The binder covers a patch of a SPOR domain-containing protein from a Cytophagales bacterium. Exposed β-strands form the middle of this surface, offering a tryptophan, valines and free backbone groups. An arginine-rich helix runs along one side, and nearby loops add more positive charge.

Target sequence: MPTTTGYEYQRGGHPFELRTGHHVVVAVFATYEGAERYTARLNYNGYPAAKFGYLSVREQYYVYISYSADDVGQARTERDRVRRINRDQFSKAWVLSVVDRE

The starting design is a helical minibinder of 75 residues: SDEMFTPEEMEDLALLDDAQEDIEEAVKNGNLSEEEMERYARIIKRNRKLFEENFLPSFSEEERRVYEILMAIVQ

Co-folded model of the target and the binder:
């Protein structure tokens, strides 16, 4: 019943839907709470720009440390940078591209 | 844990991401050898579900045609 009414820009109707564009993903969670906690840990440990969002088609929450609306090359450069700088945690970073296909 | 992917699956996603980038560059430059196509086809086929769920949705029509060709390669 109480749906949160503060969600104004929802591509898939979900309050935290990922925007179109390219996201350097470092973790994926089944729950909002898992993604939120992981993201908060990143924010406090050197990645203050880390965020997370929901992908409706997968029903999962993706944690990303970088976003580029139009330039997949910029995202890939940042992916390579974080893989190199923090191999223990981000050697498996990858770029998720979200497109509007409706 | 509620992490969706095991460490192995995350590694496979990274490998698929690298493969997709290489394919995109090769297609753009018109320089994709049969040997490269077979290599990428093997990588994608080994992780087909992960690729189709996480990368394929963002493909253009041209990229989908290349994907169909790669999936037709016997290896």
């Amino acid at each position: 019943m109480p749906t949160t009414t503060g969600y104004e820009y929802q591509r898939g109707g979900h309050p935290f839907e990922l925007r179109t564009g390219h996201h350097v993903v470092v973790a994926v969670f089944a729950t909002y709470e898992g993604a939120e906690r992981y993201t908060a840990r990143l924010n406090y440990n050197g990645y203050p720009a880390a965020k997370f969002g929901y992908l409706s088609v997968r029903e999962q929450y993706y944690v990303y440390i970088s976003y580029s609306a139009d330039d997949v090359g910029q995202a890939r450069t940042e992916r390579d940078r974080v893989r190199r700088i923090n191999r223990d945690q981000f050697s498996k970073a990858w770029v998720l591209s979200v497109v509007d296909r409706e | 844990s509620d992490e969706m992917f095991t460490p192995e699956e995350m590694e496979d996603l990274a490998l698929l991401d690298d493969a997709q980038e290489d394919i995109e560059e090769a297609v753009k430059n018109g320089n994709l050898s049969e040997e490269e196509m077979e290599r990428y086809a093997r990588i994608i086929k080994r992780n087909r579900k992960l690729f189709e769920e996480n990368f394929l949705p963002s493909f253009s029509e041209e990229e989908r045609r290349v994907y169909e060709i790669l999936m037709a390669i016997v290896q």

Its N-terminal loop lies against the target's Val28 to Thr31. Its first helix crosses the target's Lys92 and Trp94 and presents acidic side chains to Arg76, Arg79 and Arg83. Its third helix reaches from the target's Arg58, past Trp94, to Arg101.

All structures and binding outcomes described here come from computation, not from experiment. Each step mutates the current lead, at first the starting design, and is judged against it.

## Step 1: Position 57

Changing the binder's proline 57 to serine is predicted to impair binding. Pro57, in the third helix, hydrogen-bonds through its backbone to the target's Arg101, whereas serine keeps no stable contact with the target. Proline's ring restricts the backbone and may hold it in place for that bond, a support serine cannot give. The lead keeps its proline.

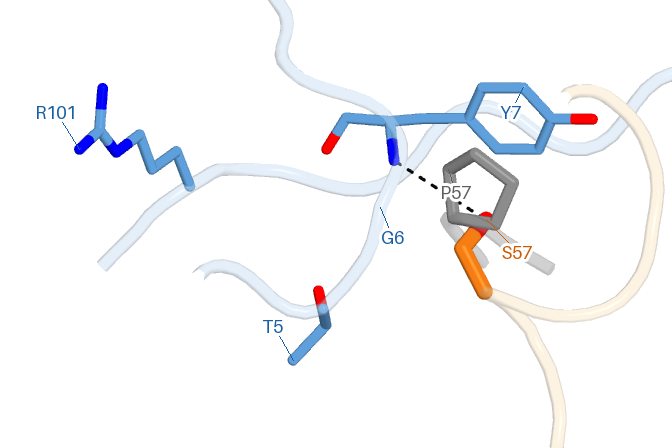
Proline 57 to serine near the target's Tyr7 and Arg101, with the old side chain in gray, the new one in orange and target residues in blue. Here and below, any dashes link polar atoms that lie close in one sampled model; only those that persist from model to model count as bonds in the text.

## Step 2: Positions 2 and 57

With aspartate 2 to leucine and proline 57 to alanine, the modelled interface deteriorates. The binder's Asp2 makes a backbone-to-backbone hydrogen bond with the target's Ala30 and also hydrogen-bonds to Thr31. Leucine gives these up and rests against the target's Phe29. Ala57 only grazes the target's Val99 and Arg101, without the backbone bond. Both sites lose polar contacts, so either could be responsible, and neither mutation is kept.

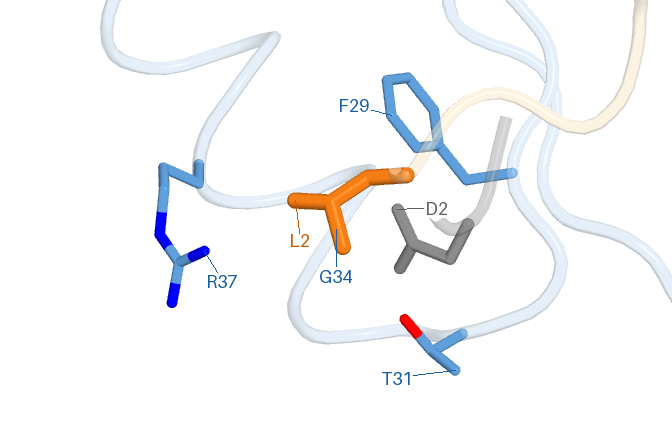
Aspartate 2 to leucine, with the target's Phe29, Thr31 and Arg37.

## Step 3: Position 53

Mutating glutamate 53 to glutamine leaves predicted binding about the same. In the binder's third helix, Glu53 lies along the target's Arg58 and forms a salt bridge with it. Glutamine has the same reach and substitutes a hydrogen bond, which suggests that a charge is dispensable here. A close approach of like charges, the binder's Arg64 and the target's Arg101, also disappears. The starting design remains the current lead.

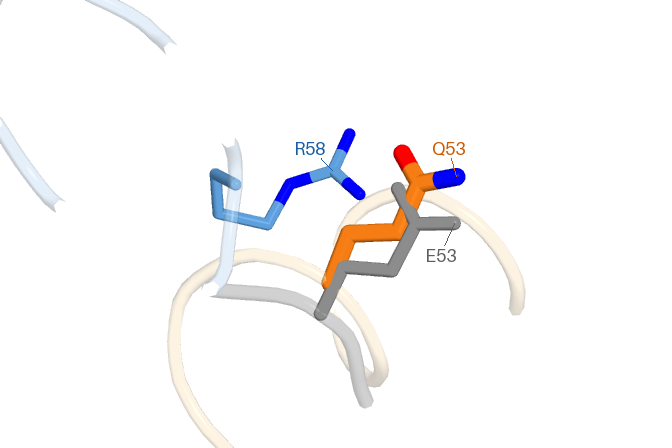
Glutamate 53 to glutamine beside the target's Arg58.

## Step 4: Positions 2 and 53

Aspartate 2 to glutamate, paired with glutamate 53 to serine, is predicted to impair binding. The longer Glu2 touches the target's Phe29 and forms a salt bridge with Arg37, but loses the hydrogen bonds to Ala30 and Thr31. Ser53 still touches the target's Arg58, with no salt bridge or hydrogen bond. Keeping a residue's charge evidently need not keep its contacts, although the cost cannot be divided between the two sites. Both mutations are dropped.

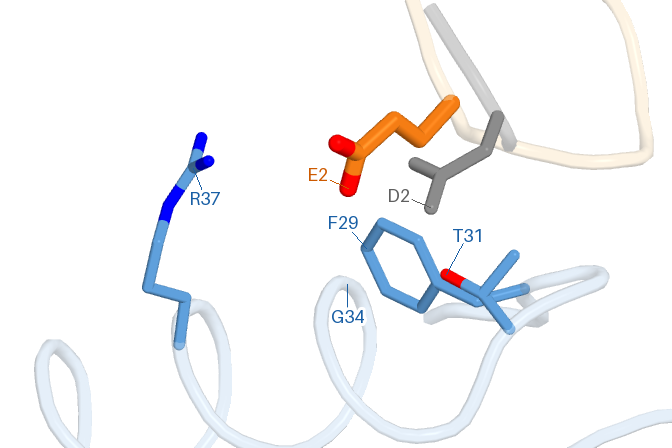
Aspartate 2 to glutamate, with the target's Phe29, Thr31 and Arg37.

## Step 5: Positions 14 and 59

The modelled interface deteriorates sharply on changing alanine 14 to tryptophan and phenylalanine 59 to histidine. The variant cannot be placed reliably on the target, so its contacts are unknown. In the lead, Ala14 of the first helix sits against the target's Lys92, and the backbone of loop residue Phe59 hydrogen-bonds to the target's Arg101. Tryptophan may be too large for alanine's space, and histidine may also unsettle the loop. The lead is unchanged.

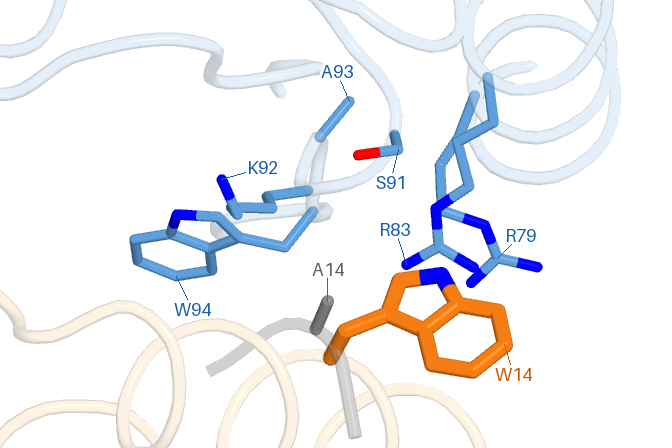
Alanine 14 to tryptophan, with the variant laid onto the earlier design's pose near the target's Arg83, Lys92 and Trp94.

## Step 6: Position 4

Replacing methionine 4 with valine is predicted to improve binding. Both residues make a backbone hydrogen bond with the target's Val28 and nestle among Val28, Phe29, Ala30 and Gln60, so the contacts alone do not explain the gain. One plausible reason is that valine, being β-branched and less flexible, favors the extended backbone needed to pair with a strand. The Val4 variant becomes the current lead.

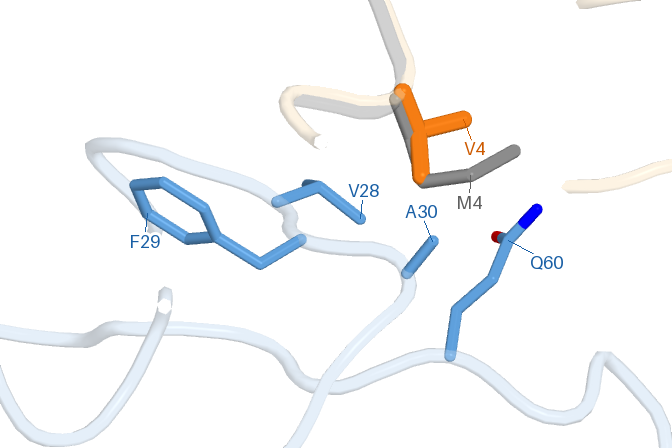
Methionine 4 to valine among the target's Val28, Phe29, Ala30 and Gln60.

## Step 7: Positions 21 and 55

Together, glutamate 21 to leucine and phenylalanine 55 to alanine are predicted to impair binding severely. No dependable model of the complex emerges. In the lead, Glu21 lies against the target's Arg76 and pairs with Arg79, while Phe55 contacts the target's Trp94. Leucine cannot form a salt bridge and alanine offers little hydrophobic surface, so either loss, or both, could matter. The pair is discarded.

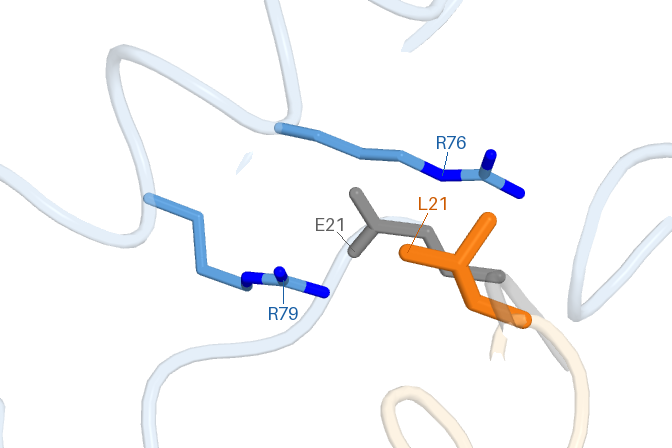
Glutamate 21 to leucine, with the target's Arg76 and Arg79.

## Step 8: Position 14

Alanine 14 to aspartate makes the modelled interface deteriorate drastically, again leaving no trustworthy placement of the binder. An acid might seem a good partner for the target's Lys92, which Ala14 touches. However, a carboxylate in a tight spot must shed water and find well-placed partners, and aspartate is a poorer helix former. This result and the tryptophan variant both fit a site with room only for something small. Ala14 stays.

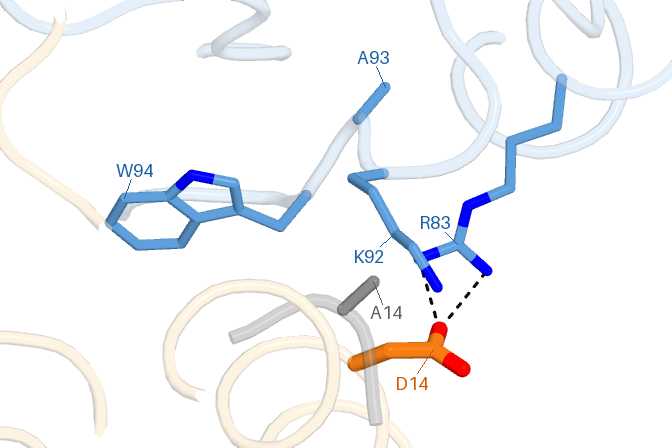
Alanine 14 to aspartate, with the target's Arg83, Lys92 and Trp94.

## Step 9: Positions 10, 13 and 57

The combination of methionine 10 to valine, leucine 13 to threonine and proline 57 to leucine is predicted to impair binding. Each keeps its target partner: Val10 touches Lys92, Thr13 touches Trp94, and the Leu57 backbone bonds to Arg101.

The differences lie elsewhere. The binder's Phe5 gains contact with the target's Trp94, and Glu11 a salt bridge with Lys92, but the binder's Asp17 loses its packing against the target's Val95, and Asp18 its salt bridge with Arg79. The new β-branched residues may seat the first helix less well, though no single mutation can be blamed. None is carried forward.

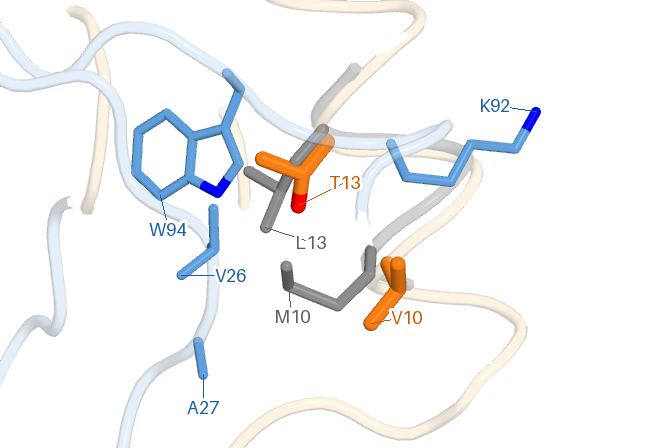
Methionine 10 to valine and leucine 13 to threonine, with the target's Ala27, Lys92 and Trp94.

## Step 10: Position 13

When leucine 13 is changed to tyrosine, the modelled interface deteriorates markedly. Tyrosine still contacts the target's Trp94, but the binder's Asp18 loses its salt bridge with the target's Arg79, and the binder's Ser58 parts from the target's Ser97. Losses on separate helices suggest that the larger, rigid ring props the binder out of position. Leucine is retained.

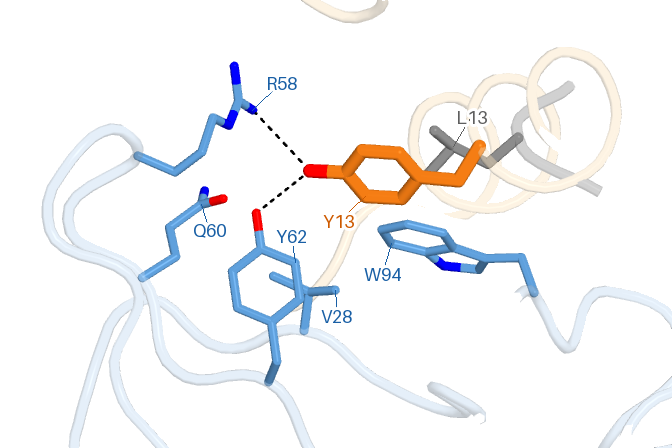
Leucine 13 to tyrosine, with the target's Val28, Tyr62 and Trp94.

## Step 11: Position 55

Predicted binding is impaired by phenylalanine 55 to methionine. Contact with the target's Trp94 persists, but the binder's neighboring Asn54 loses its hydrogen bond to the target's Tyr62. A flat aromatic ring probably braces this part of the third helix against the tryptophan better than a flexible chain does. Phe55 remains in the lead.

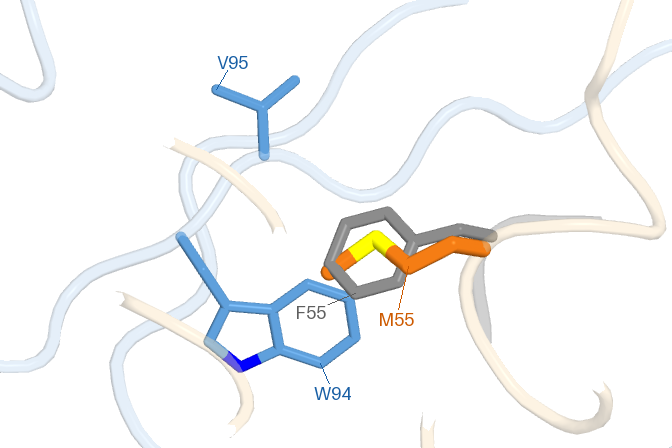
Phenylalanine 55 to methionine, with the target's Trp94 and Val95.

## Step 12: Positions 3, 17 and 57

Glutamate 3 to tyrosine, aspartate 17 to tyrosine and proline 57 to aspartate are together predicted to impair binding greatly. The binder shifts on the target. Tyr3 keeps contact with the target's Phe29 and adds Tyr38, while Asp57 leaves the target's Arg101 for a salt bridge with Arg58. Tyr17 lies against the target's Tyr7 and Trp94, abandoning aspartate's salt bridge with Arg79 and hydrogen bond to the Val95 backbone.

The binder's Asn54 and Phe55 both leave the target's Trp94, and new contacts, including the binder's Met10 with that tryptophan, do not compensate. Losing Asp17 is a plausible cause of the shift, but it is not tested alone. All three mutations are set aside.

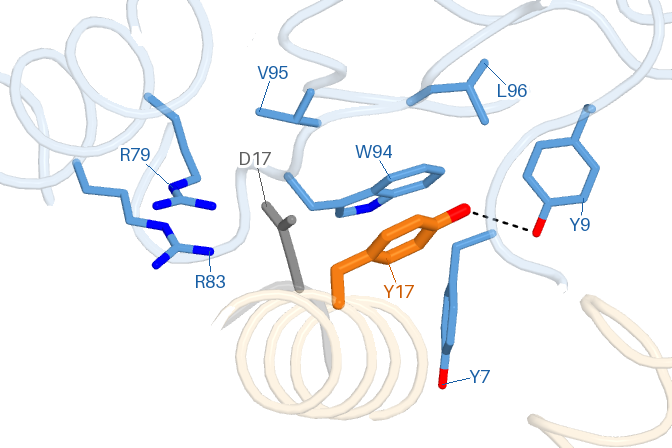
Aspartate 17 to tyrosine, with the target's Tyr7, Arg79, Trp94 and Val95.

## Step 13: Positions 5, 10 and 21

With phenylalanine 5 to tyrosine, methionine 10 to glutamate and glutamate 21 to tyrosine, the modelled interface is essentially as good as before. Tyr5 stays against the target's Val28, Glu10 against Lys92 and Tyr21 against Arg76, although the salt bridge from position 21 to the target's Arg79 is gone. These positions appear tolerant, unless gains and losses cancel. The Val4 design remains the current lead.

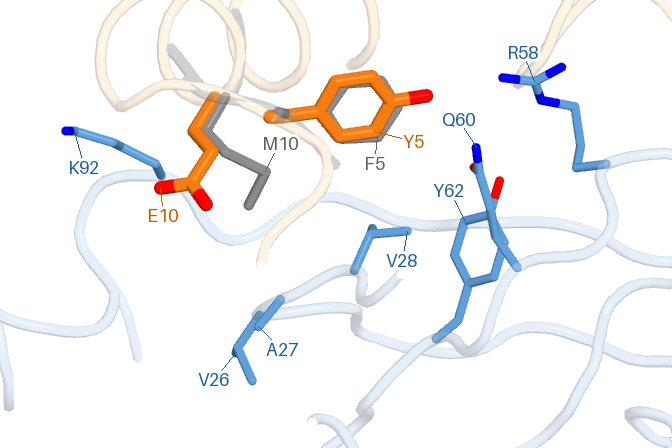
Methionine 10 to glutamate and phenylalanine 5 to tyrosine, with the target's Val28, Tyr62 and Lys92.

## Step 14: Positions 10 and 57

Methionine 10 to glutamine, along with proline 57 to aspartate, is predicted to improve binding. Gln10 keeps contact with the target's Lys92. Asp57 replaces proline's backbone hydrogen bond with a salt bridge to the target's Arg101, while the binder's Ser58 loses touch with the target's Ser97.

Unlike serine, alanine or leucine, aspartate brings a charge that complements this arginine. That may explain the gain, but Gln10 could contribute, and step 12 shows that Asp57 does not help enough in every setting. Both mutations enter the current lead.

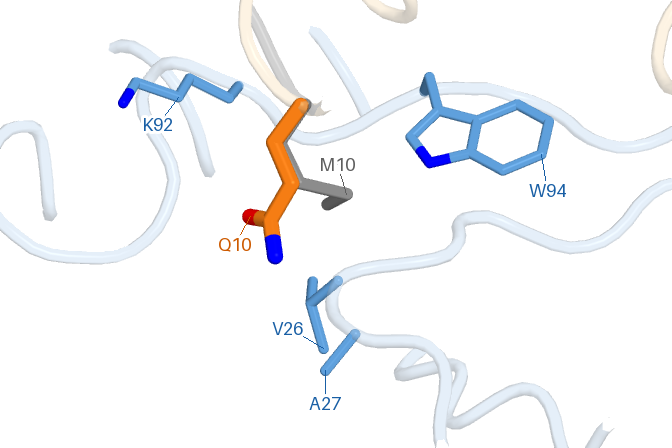
Methionine 10 to glutamine, with the target's Ala27, Lys92 and Trp94.

## Step 15: Position 24

Shortening glutamate 24 to aspartate causes the modelled interface to deteriorate. Either residue, on the first helix, forms a salt bridge with the target's Arg76, so the contacts give no clear reason. The shorter side chain may reach the arginine less comfortably in this setting. The lead keeps Glu24.

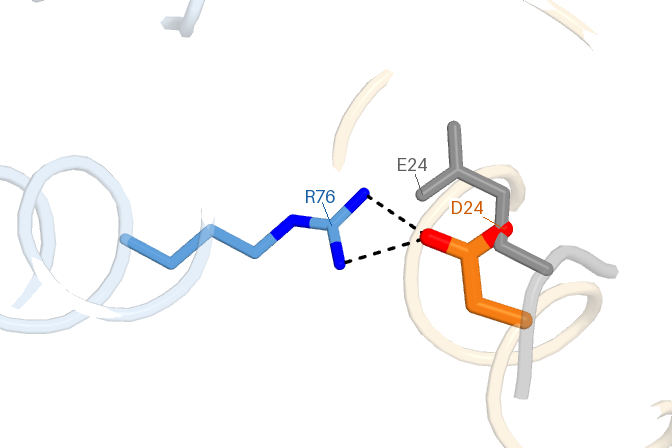
Glutamate 24 to aspartate beside the target's Arg76.

## Step 16: Positions 21, 24 and 70

Glutamate 21 to aspartate, glutamate 24 to aspartate and leucine 70 to alanine are jointly predicted to improve binding. Asp21 still touches the target's Arg76 and pairs with Arg79, though it comes close to the like-charged Asp80. Asp24 keeps the salt bridge with the target's Arg76. Position 70, in the fourth helix, has no lasting target contact before or after. Elsewhere, the binder's Ser58 settles against the target's Ser97 and Val99, while the binder's Asp17 loses a salt bridge with the target's Arg83.

Since Asp24 alone is unfavorable, the gain presumably depends on Asp21, Ala70 or the combination, perhaps through a small adjustment in how the helices sit. All three mutations are carried forward.

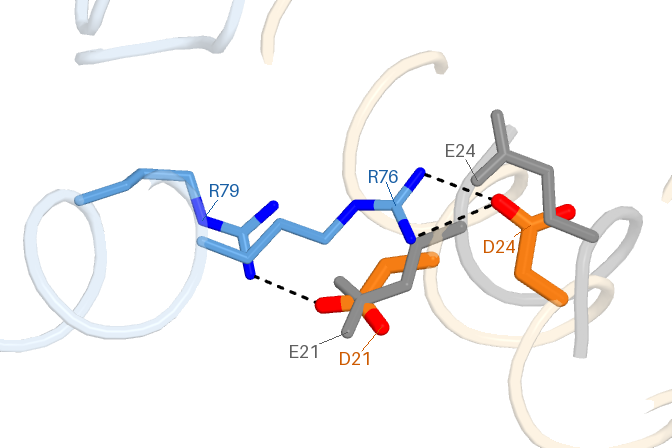
Glutamate 21 to aspartate and glutamate 24 to aspartate, with the target's Arg76 and Arg79.

## What the target asks of a binder

The design from step 16 is the best overall. It carries Val4, Gln10, Asp21, Asp24, Asp57 and Ala70, has a confidently modelled interface, and is predicted to bind far better than the starting design.

Final sequence: SDEVFTPEEQEDLALLDDAQDDIDEAVKNGNLSEEEMERYARIIKRNRKLFEENFLDSFSEEERRVYEIAMAIVQ

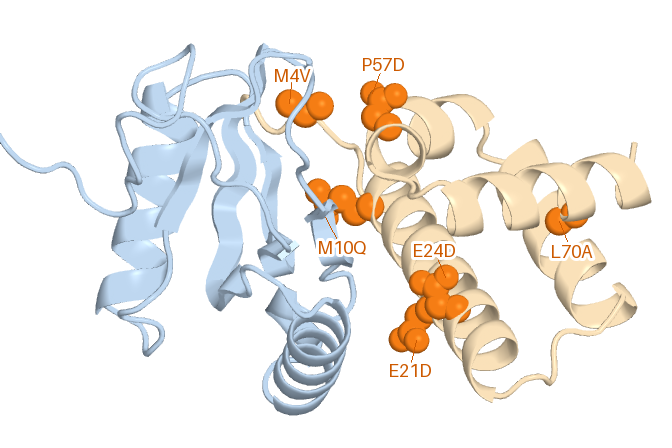
The final complex, with the target in pale blue, the binder in pale orange and side chains that differ from the start as orange spheres.

The predictions favor a closely fitted hydrophobic center, with the binder's Leu13 and Phe55 against the target's Trp94 and a small Ala14 against Lys92. In the N-terminal loop, they favor valine at position 4 and, less certainly, aspartate at position 2, which together hydrogen-bond along the target's Val28 to Thr31.

Around this center, the favored designs meet arginines with acids. The binder's Asp17, Asp18, Asp21 and Asp24 face the target's Arg76, Arg79 and Arg83, with Asp17 also bonding to the Val95 backbone. The binder's Asp57 sits at the target's Arg101, although the final model shows a backbone hydrogen bond and packing there instead of the salt bridge. Position 53 accepts glutamate or glutamine against the target's Arg58, and positions 5, 10 and 21 seem to allow some variety.

The predictions argue against tyrosine at position 13, aspartate or probably bulk at 14, loss of the aromatic ring at 55, serine at 57, and shortening Glu24 on its own. They also caution against trading the hydrogen bonds of Asp2 or Asp17 for new contacts nearby.